The starting design is a minibinder of 86 residues, directed at a molybdopterin oxidoreductase or possibly one domain of it.

Target sequence: MKVYRFTCIVCPLGCSIEVKVENGKIVDVTGHTCPRGQEWAIEEVTSPKRIVMSVVPVEGGALPTVSVKTAEPVPKDKIPKLMRFLAGLKLKAPIEIGRVVAEWEGIKIVATRGA

Starting design: GETINVAIDVDPEEGTATLYVVRRDENGNVEIFGPANVSDPEEAKEAFEEFLEQLDEDKGIDAEEIREQNPDAYEFMADAIREIQS

Predicted complex (target, then binder):
Amino acid sequence: MKVYRFTCIVCPLGCSIEVKVENGKIVDVTGHTCPRGQEWAIEEVTSPKRIVMSVVPVEGGALPTVSVKTAEPVPKDKIPKLMRFLAGLKLKAPIEIGRVVAEWEGIKIVATRGA
Amino acid sequence: GETINVAIDVDPEEGTATLYVVRRDENGNVEIFGPANVSDPEEAKEAFEEFLEQLDEDKGIDAEEIREQNPDAYEFMADAIREIQS
């Protein structure tokens, strides 16, 4: 059983919502006061990880940017921090597709196009 | 100068995407604009254009400067969404 806790941002009440998941299914949702908060919490639990992709500057390439992605899905709550890391990334050509160009908190960042 | 990058996160199970614009100023301060949600790769370019126009109107961020710094952004976003959804 996994328990997920959220502070709902759908309304100014800021309810603490708890979602319990067992065998890949939601078995309980508590702490909400309206259907919108419930729907929001369910969406957060069912899609908690994302592949993050970005274009980042490259020096010496045919184009001024190259596209990169995380090699694995990352937790949604880490995305703002990861975006800040990627925003400071600057690469140098040549870059081969699939090359690991950086690593952040154990997550490899790979090029998705050549440069 | 400042840099302005385009970024996307994609839900690999639902195939939905969220677009962002990330601005880094000369002092290293980072500002993240978004989210803009896209569920169809064929709509990604239009959604991005609407997003850039909204940023220009609301925040005064020059849409042409974003396009200049990210000339392949449309192709990148469409391809990223298709790869996850296919």

The binder's first strand pairs, backbone to backbone, with the target strand running from Ile51 to Val55. On one side of this pairing, the binder's second and third strands rest against the target helix bearing Met83. On the other, its third helix and the preceding loop reach the target's Met53, Thr65 and Arg113. All structures and binding effects described here are computed, and none has been measured. Each variant is built on, and compared with, the best design so far, called the template.

D9H is predicted to destabilize the complex. The binder's Asp9, in the first strand, forms a salt bridge with the target's Arg50 and lies against Val52 and Ile79. The variant has no reliable pose, plausibly because histidine cannot supply the negative charge that arginine favors.

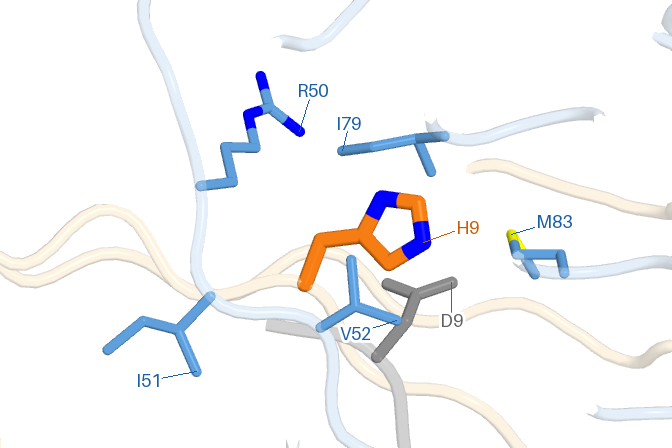
D9H is shown near the target's Arg50, Val52 and Ile79, with the old side chain gray, the new one orange and target residues blue. These views use one predicted model apiece and draw its polar contacts as dashes; some don't hold up in repeat predictions, and the text doesn't count them.

V22A/I32S/D72S/E83V is a poorer predicted binder, with no dependable placement on the target. The swaps remove Ile32, which covers the target's Pro80 and Met83, and Asp72, which hydrogen-bonds to Thr65 and pairs with Arg113. The binder's Val22 and Glu83 make only glancing contact. Lost packing and lost charge are both candidate causes.

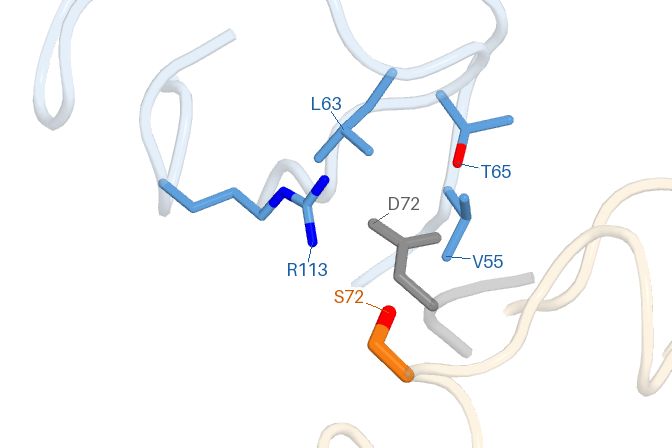
D72S is shown with the target's Val55, Thr65 and Arg113.

N70K/F76Y/E83V/I84D is predicted to bind more weakly. Of the binder residues replaced, only Phe76 is well engaged, reaching from the third helix to the target's Met53, Ser54, Val55 and Ser67. Tyrosine's hydroxyl might be awkward to bury there, but with several swaps and an uncertain pose, that remains a guess.

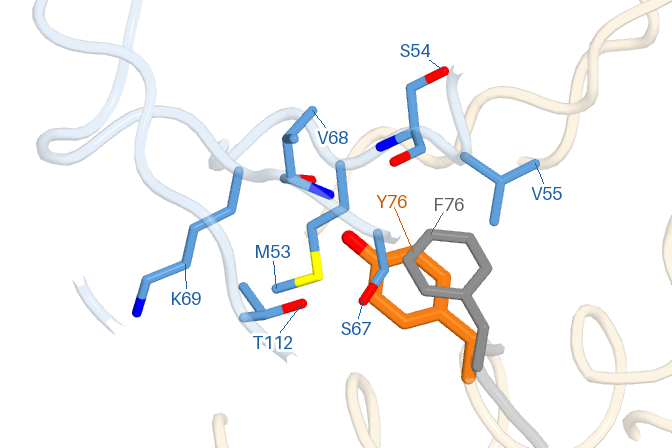
F76Y, laid onto the template's pose, is shown by the target's Met53, Val55 and Ser67.

R24E is predicted to be harmful. The binder's Arg24, in the second strand, rests on the target's Gly88 at the end of a helix. Helix ends of this kind expose backbone carbonyls, which may suit arginine better than glutamate, though the variant yields no firm pose to check.

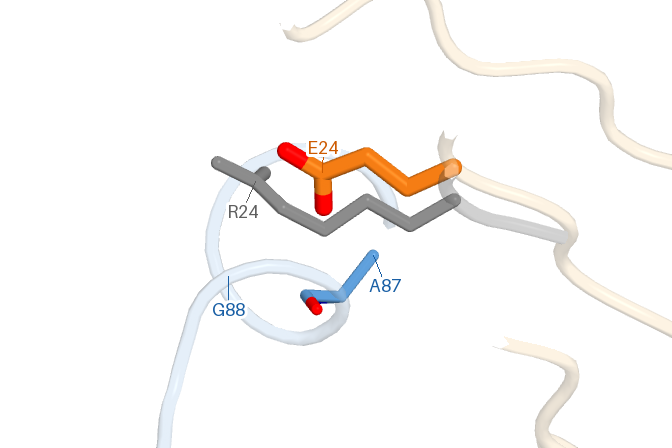
R24E appears on the template's pose beside the target's Ala87 and Gly88.

I8E makes a poorer predicted binder. The binder's Ile8 pairs through its backbone with the target's Met53 and also packs against that residue. No convincing pose emerges with glutamate, perhaps because a charge is costly in these nonpolar surroundings.

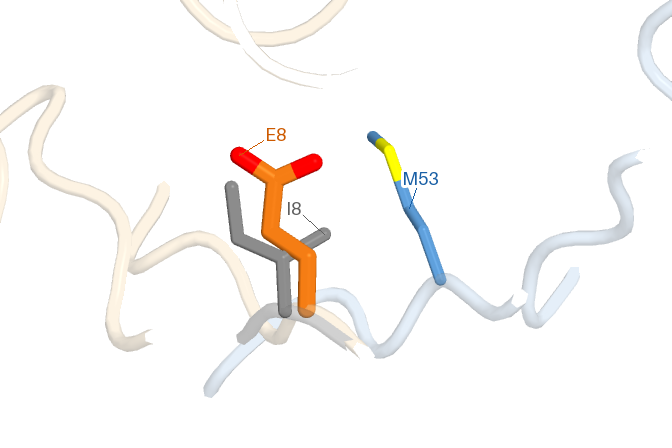
I8E is overlaid on the template's pose next to the target's Met53.

Y20F is predicted to weaken binding. The binder's Tyr20, in the second strand, leans on the target's Met83. Phenylalanine keeps the ring and drops only the hydroxyl, yet the pose becomes uncertain, which the contacts do not explain.

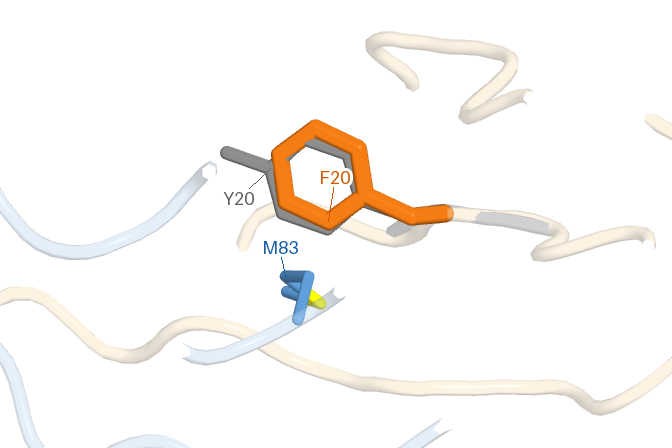
Y20F is shown on the template's pose with the target's Met83.

P12Q/E75D is predicted to be harmless, though no better than the template. The binder's loop residue Pro12 only brushes the target's Lys49, Arg50 and Ile51, and Gln12 still brushes Ile51. In the third helix, shortening Glu75 to aspartate gives up a salt bridge with the target's Arg113, so that bridge appears dispensable in this combination.

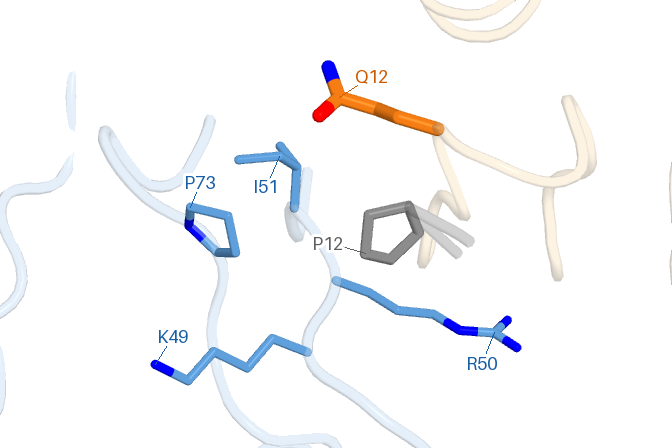
P12Q is shown near the target's Lys49, Arg50 and Ile51.

D11R is predicted to destabilize the complex. Like Asp9, the binder's Asp11 forms a salt bridge with the target's Arg50. Reversing its charge would set arginine against arginine, a likely reason why the variant finds no settled pose.

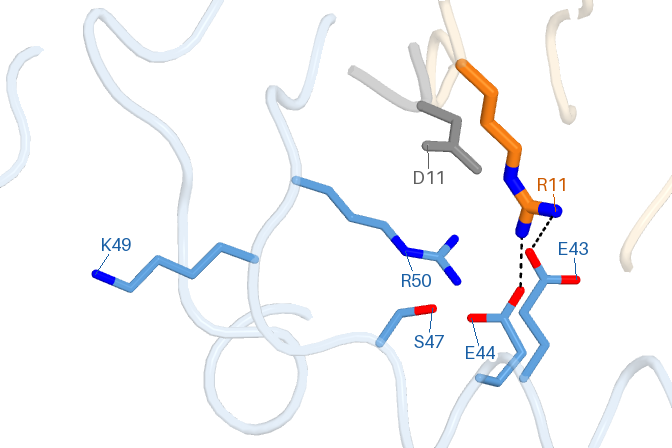
D11R is shown with the target's Glu44, Lys49 and Arg50.

I8A/D56E is a far better predicted binder and becomes the template. The binder's Ala8 keeps the backbone pairing with the target's Met53 while giving up side-chain packing on it, and Phe76 no longer packs on the target's Ser67. Position 56, in the binder's first helix, has no lasting target contact before or after. A smaller residue at 8 may let the strands settle together more easily, although neither swap is tested alone.

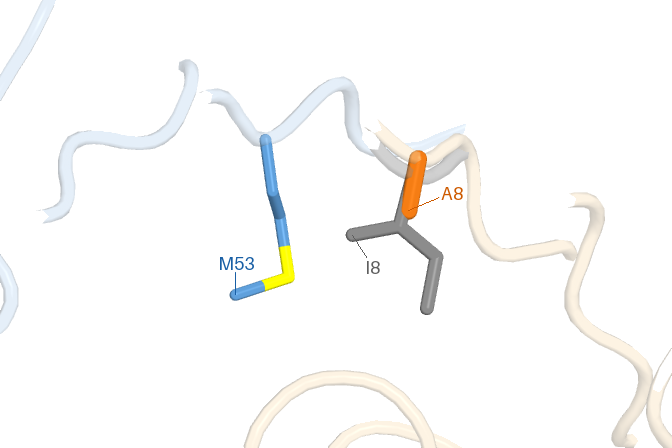
I8A is shown beside the target's Met53.

A7G/Y20R/R24I/I32T is predicted to bind much more weakly. The binder's Ala7 packs on the target's Ser54 and Met83, whereas Gly7 hardly reaches the target. Arg20 leaves Met83 for a salt bridge with the target's Glu44, Ile24 moves from Gly88 to Arg84, and Thr32 trades Met83 for a backbone bond to the target's Thr7. These distant new partners suggest that the binder shifts when its nonpolar cover for Met83 is stripped away.

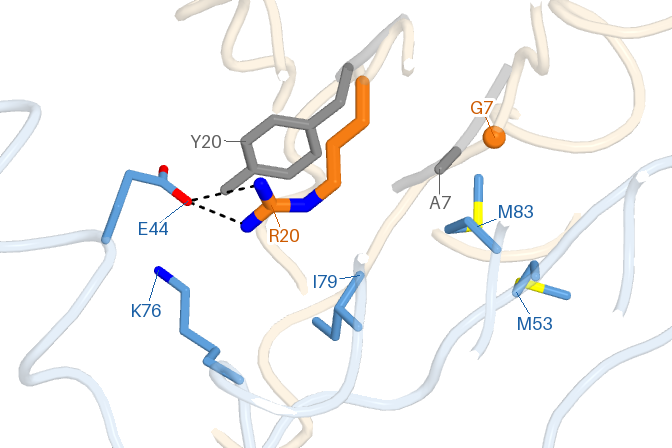
A7G and Y20R are shown near the target's Glu44, Met53 and Met83, with the old binder laid onto the new pose.

D11H is predicted to be harmful. In this template the binder's Asp11 lies against the target's Arg50. His11 hydrogen-bonds to that arginine and also touches Pro48, so contact is not lacking. Together with D11R, this suggests that a negative charge is what suits the position.

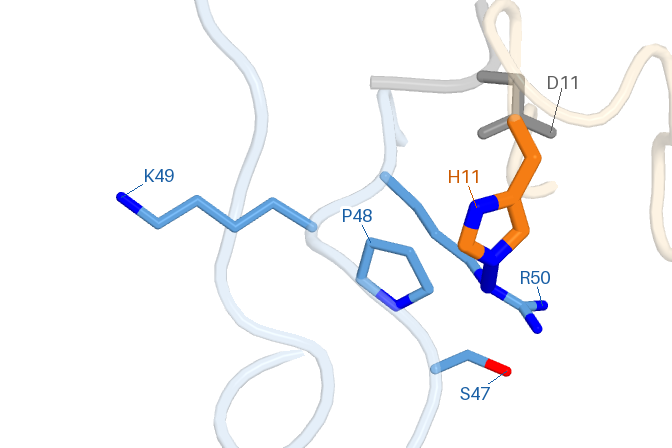
D11H is shown with the target's Pro48 and Arg50.

A17L is predicted to stabilize the complex and is carried forward. The binder's Ala17, in the second strand, grazes the target's Arg50, while Leu17 has no consistent target contact. The interface offers no explanation, but leucine may support the binder's own fold.

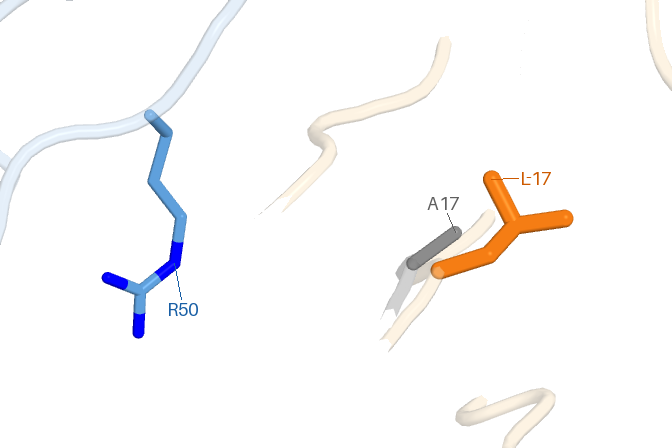
A17L is shown with the target's Arg50.

N5D/D9H/V30A/A80G is a much poorer predicted binder and has no trustworthy pose. Each swap alters a contact: the binder's Asn5 hydrogen-bonds to the backbone of the target's Val55, Asp9 pairs with Arg50, Val30 packs on Arg84 and Ala87, and Ala80 meets Met53. D9H is already unfavorable alone, and glycine could also loosen the third helix, but their shares cannot be separated.

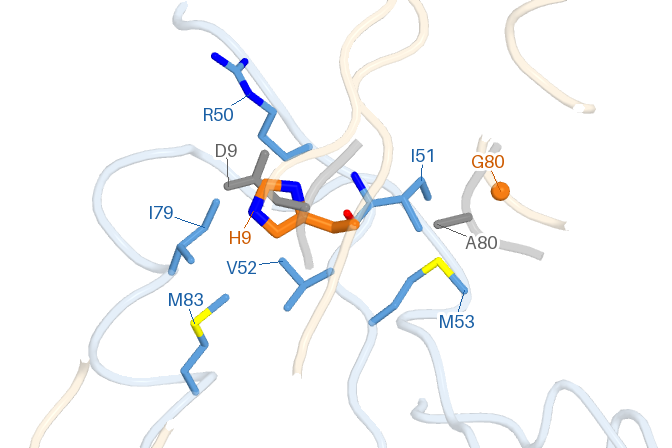
D9H and A80G are laid onto the template's pose near the target's Arg50, Ile79 and Met53.

F51L is predicted to bind more weakly. Neither side chain, in the binder's first helix, keeps contact with the target, yet the binder's Asn5 loses its hydrogen bond to the target's Val55. The effect is presumably indirect, perhaps through altered packing inside the binder.

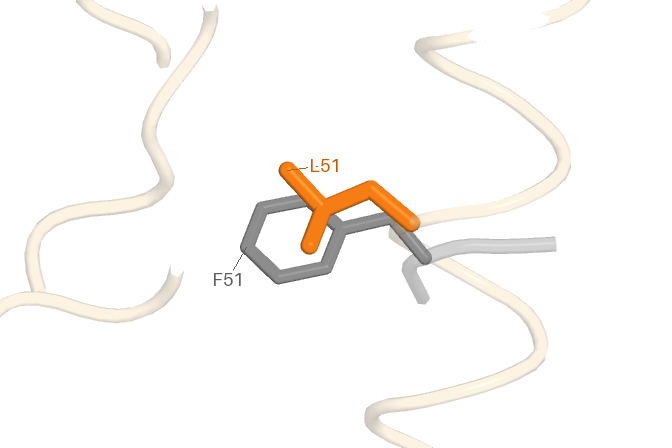
F51L is shown with no target residue close enough to draw.

T3V/V22I/D72V/F76L is predicted to destabilize the complex greatly. The binder's Val3 loses a faint target contact, Ile22 packs on the target's Met83, and Leu76 covers much the same surface as phenylalanine. Val72 gains packing on the target's Val55 and Val66 but cannot hydrogen-bond to Thr65, and the binder's Glu83 moves from the target's Lys69 to Met53. The added nonpolar contact apparently fails to repay what is lost.

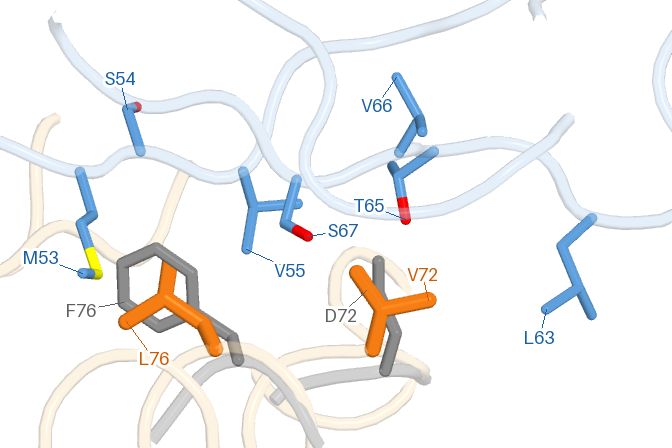
F76L and D72V are shown by the target's Met53, Val55 and Thr65, with the old binder laid onto the new pose.

R24W is predicted to be very harmful. Where the binder's Arg24 meets the target's Gly88, tryptophan lies on Arg84 and Ala87. The binder's Val30 loses its packing on Ala87, and Asn5 its packing on the target's Val55. The bulky ring may displace its neighbors, and like glutamate it lacks arginine's positive charge.

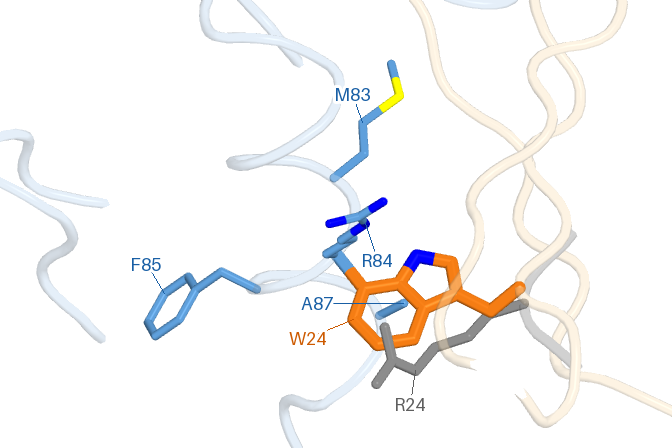
R24W is shown near the target's Arg84 and Ala87, with the old binder laid onto the new pose.

E83W gives a far poorer predicted binder. In this template the binder's Glu83, in the third helix, forms a salt bridge with the target's Lys69. Tryptophan packs on Lys69 and Met53 but cannot pair with the charge, and the binder's Asn5 again loses its bond to the target's Val55. An acid seems more useful here than a large nonpolar surface.

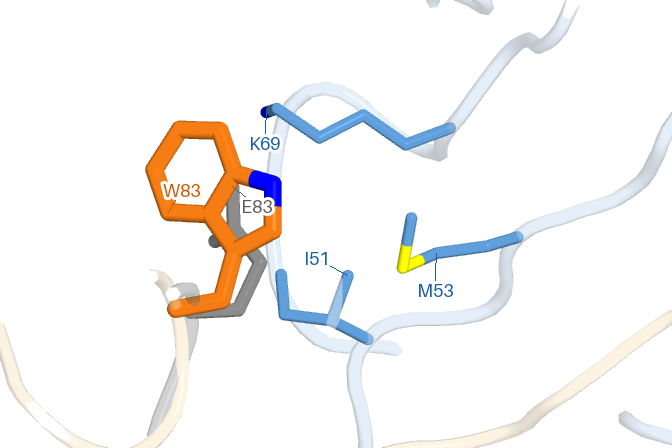
E83W is shown with the target's Ile51, Met53 and Lys69.

V22T/S39T/I66V/D72N is predicted to bind more tightly and becomes the template. The binder's Thr22 skims the target's Met83 and Ala87 as valine does, and positions 39 and 66 make no regular target contact. Asn72 keeps the hydrogen bond to the target's Thr65, adds one to Ser67 and packs on Val55, as Asn70 now also does. An amide can donate as well as accept hydrogen bonds, making D72N a plausible contributor, though it is not isolated.

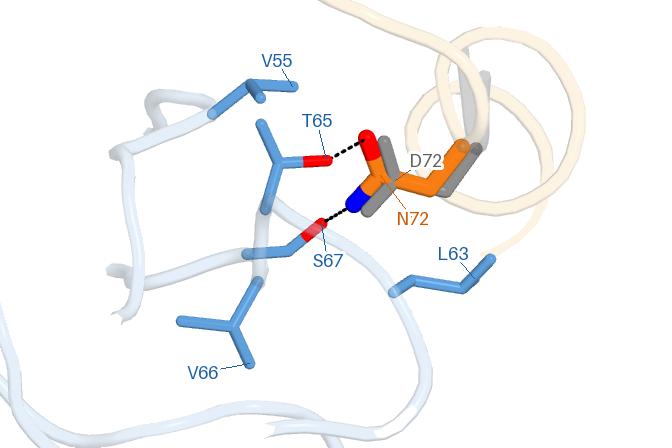
D72N is shown with the target's Val55, Thr65 and Ser67.

A8K/T22K is predicted to be strongly destabilizing, and no credible pose is found. Long, charged lysines replace the binder's Ala8, paired with the target's Met53, and Thr22, near Met83 and Ala87. Either could crowd its nonpolar surroundings.

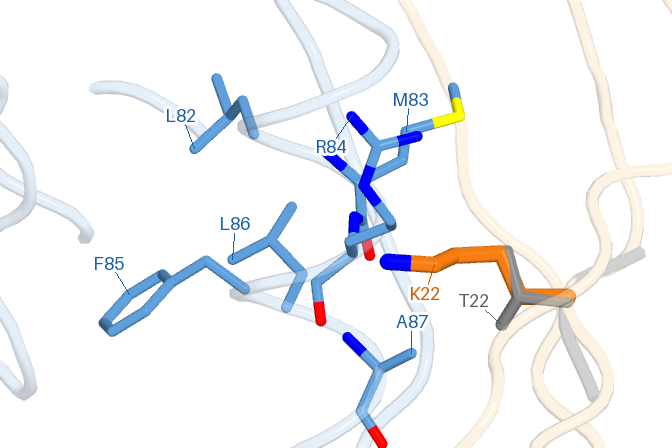
T22K is overlaid on the template's pose near the target's Met83 and Ala87.

The best design overall carries I8A/A17L/V22T/S39T/D56E/I66V/D72N. It is a far better predicted binder than the start, and its interface is modelled with confidence.

Final design: GETINVAADVDPEEGTLTLYVTRRDENGNVEIFGPANVTDPEEAKEAFEEFLEQLEEDKGIDAEEVREQNPNAYEFMADAIREIQS

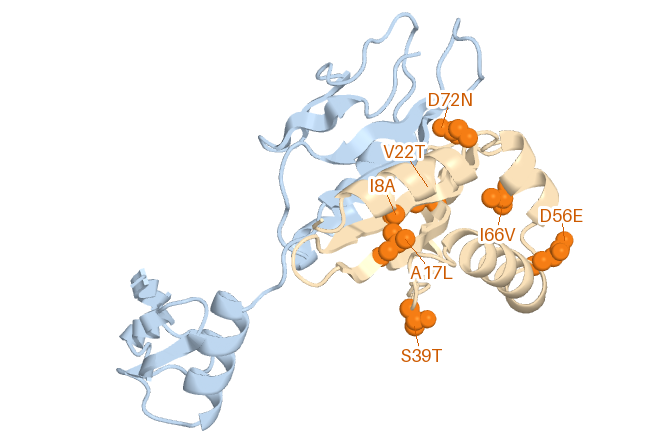
The final complex is shown with the target pale blue, the binder pale orange and the side chains that differ from the start as orange spheres.

The predictions favor a binder whose first strand pairs with the target's Ile51, Met53 and Val55, with a small residue at binder position 8. They favor acids at binder positions 9 and 11 for the target's Arg50, and at 83 for Lys69. The target's Met83 and its helix are best covered by the binder's Ala7, Tyr20, Val30 and Ile32, with arginine kept at 24. Across the strand, the preferred arrangement has the binder's Phe76 and Ala80 on the target's Met53, and a hydrogen-bonding residue such as asparagine at 72 for Thr65 and Ser67. Support for several of these choices comes only from combined swaps.

The predictions disfavor charged residues at binder position 8, loss of the acids facing the target's Arg50, and tryptophan at binder positions 24 or 83. Residues away from the target count too, with leucine favored at binder position 17 and phenylalanine at 51, and new contacts alone do not make a better predicted binder.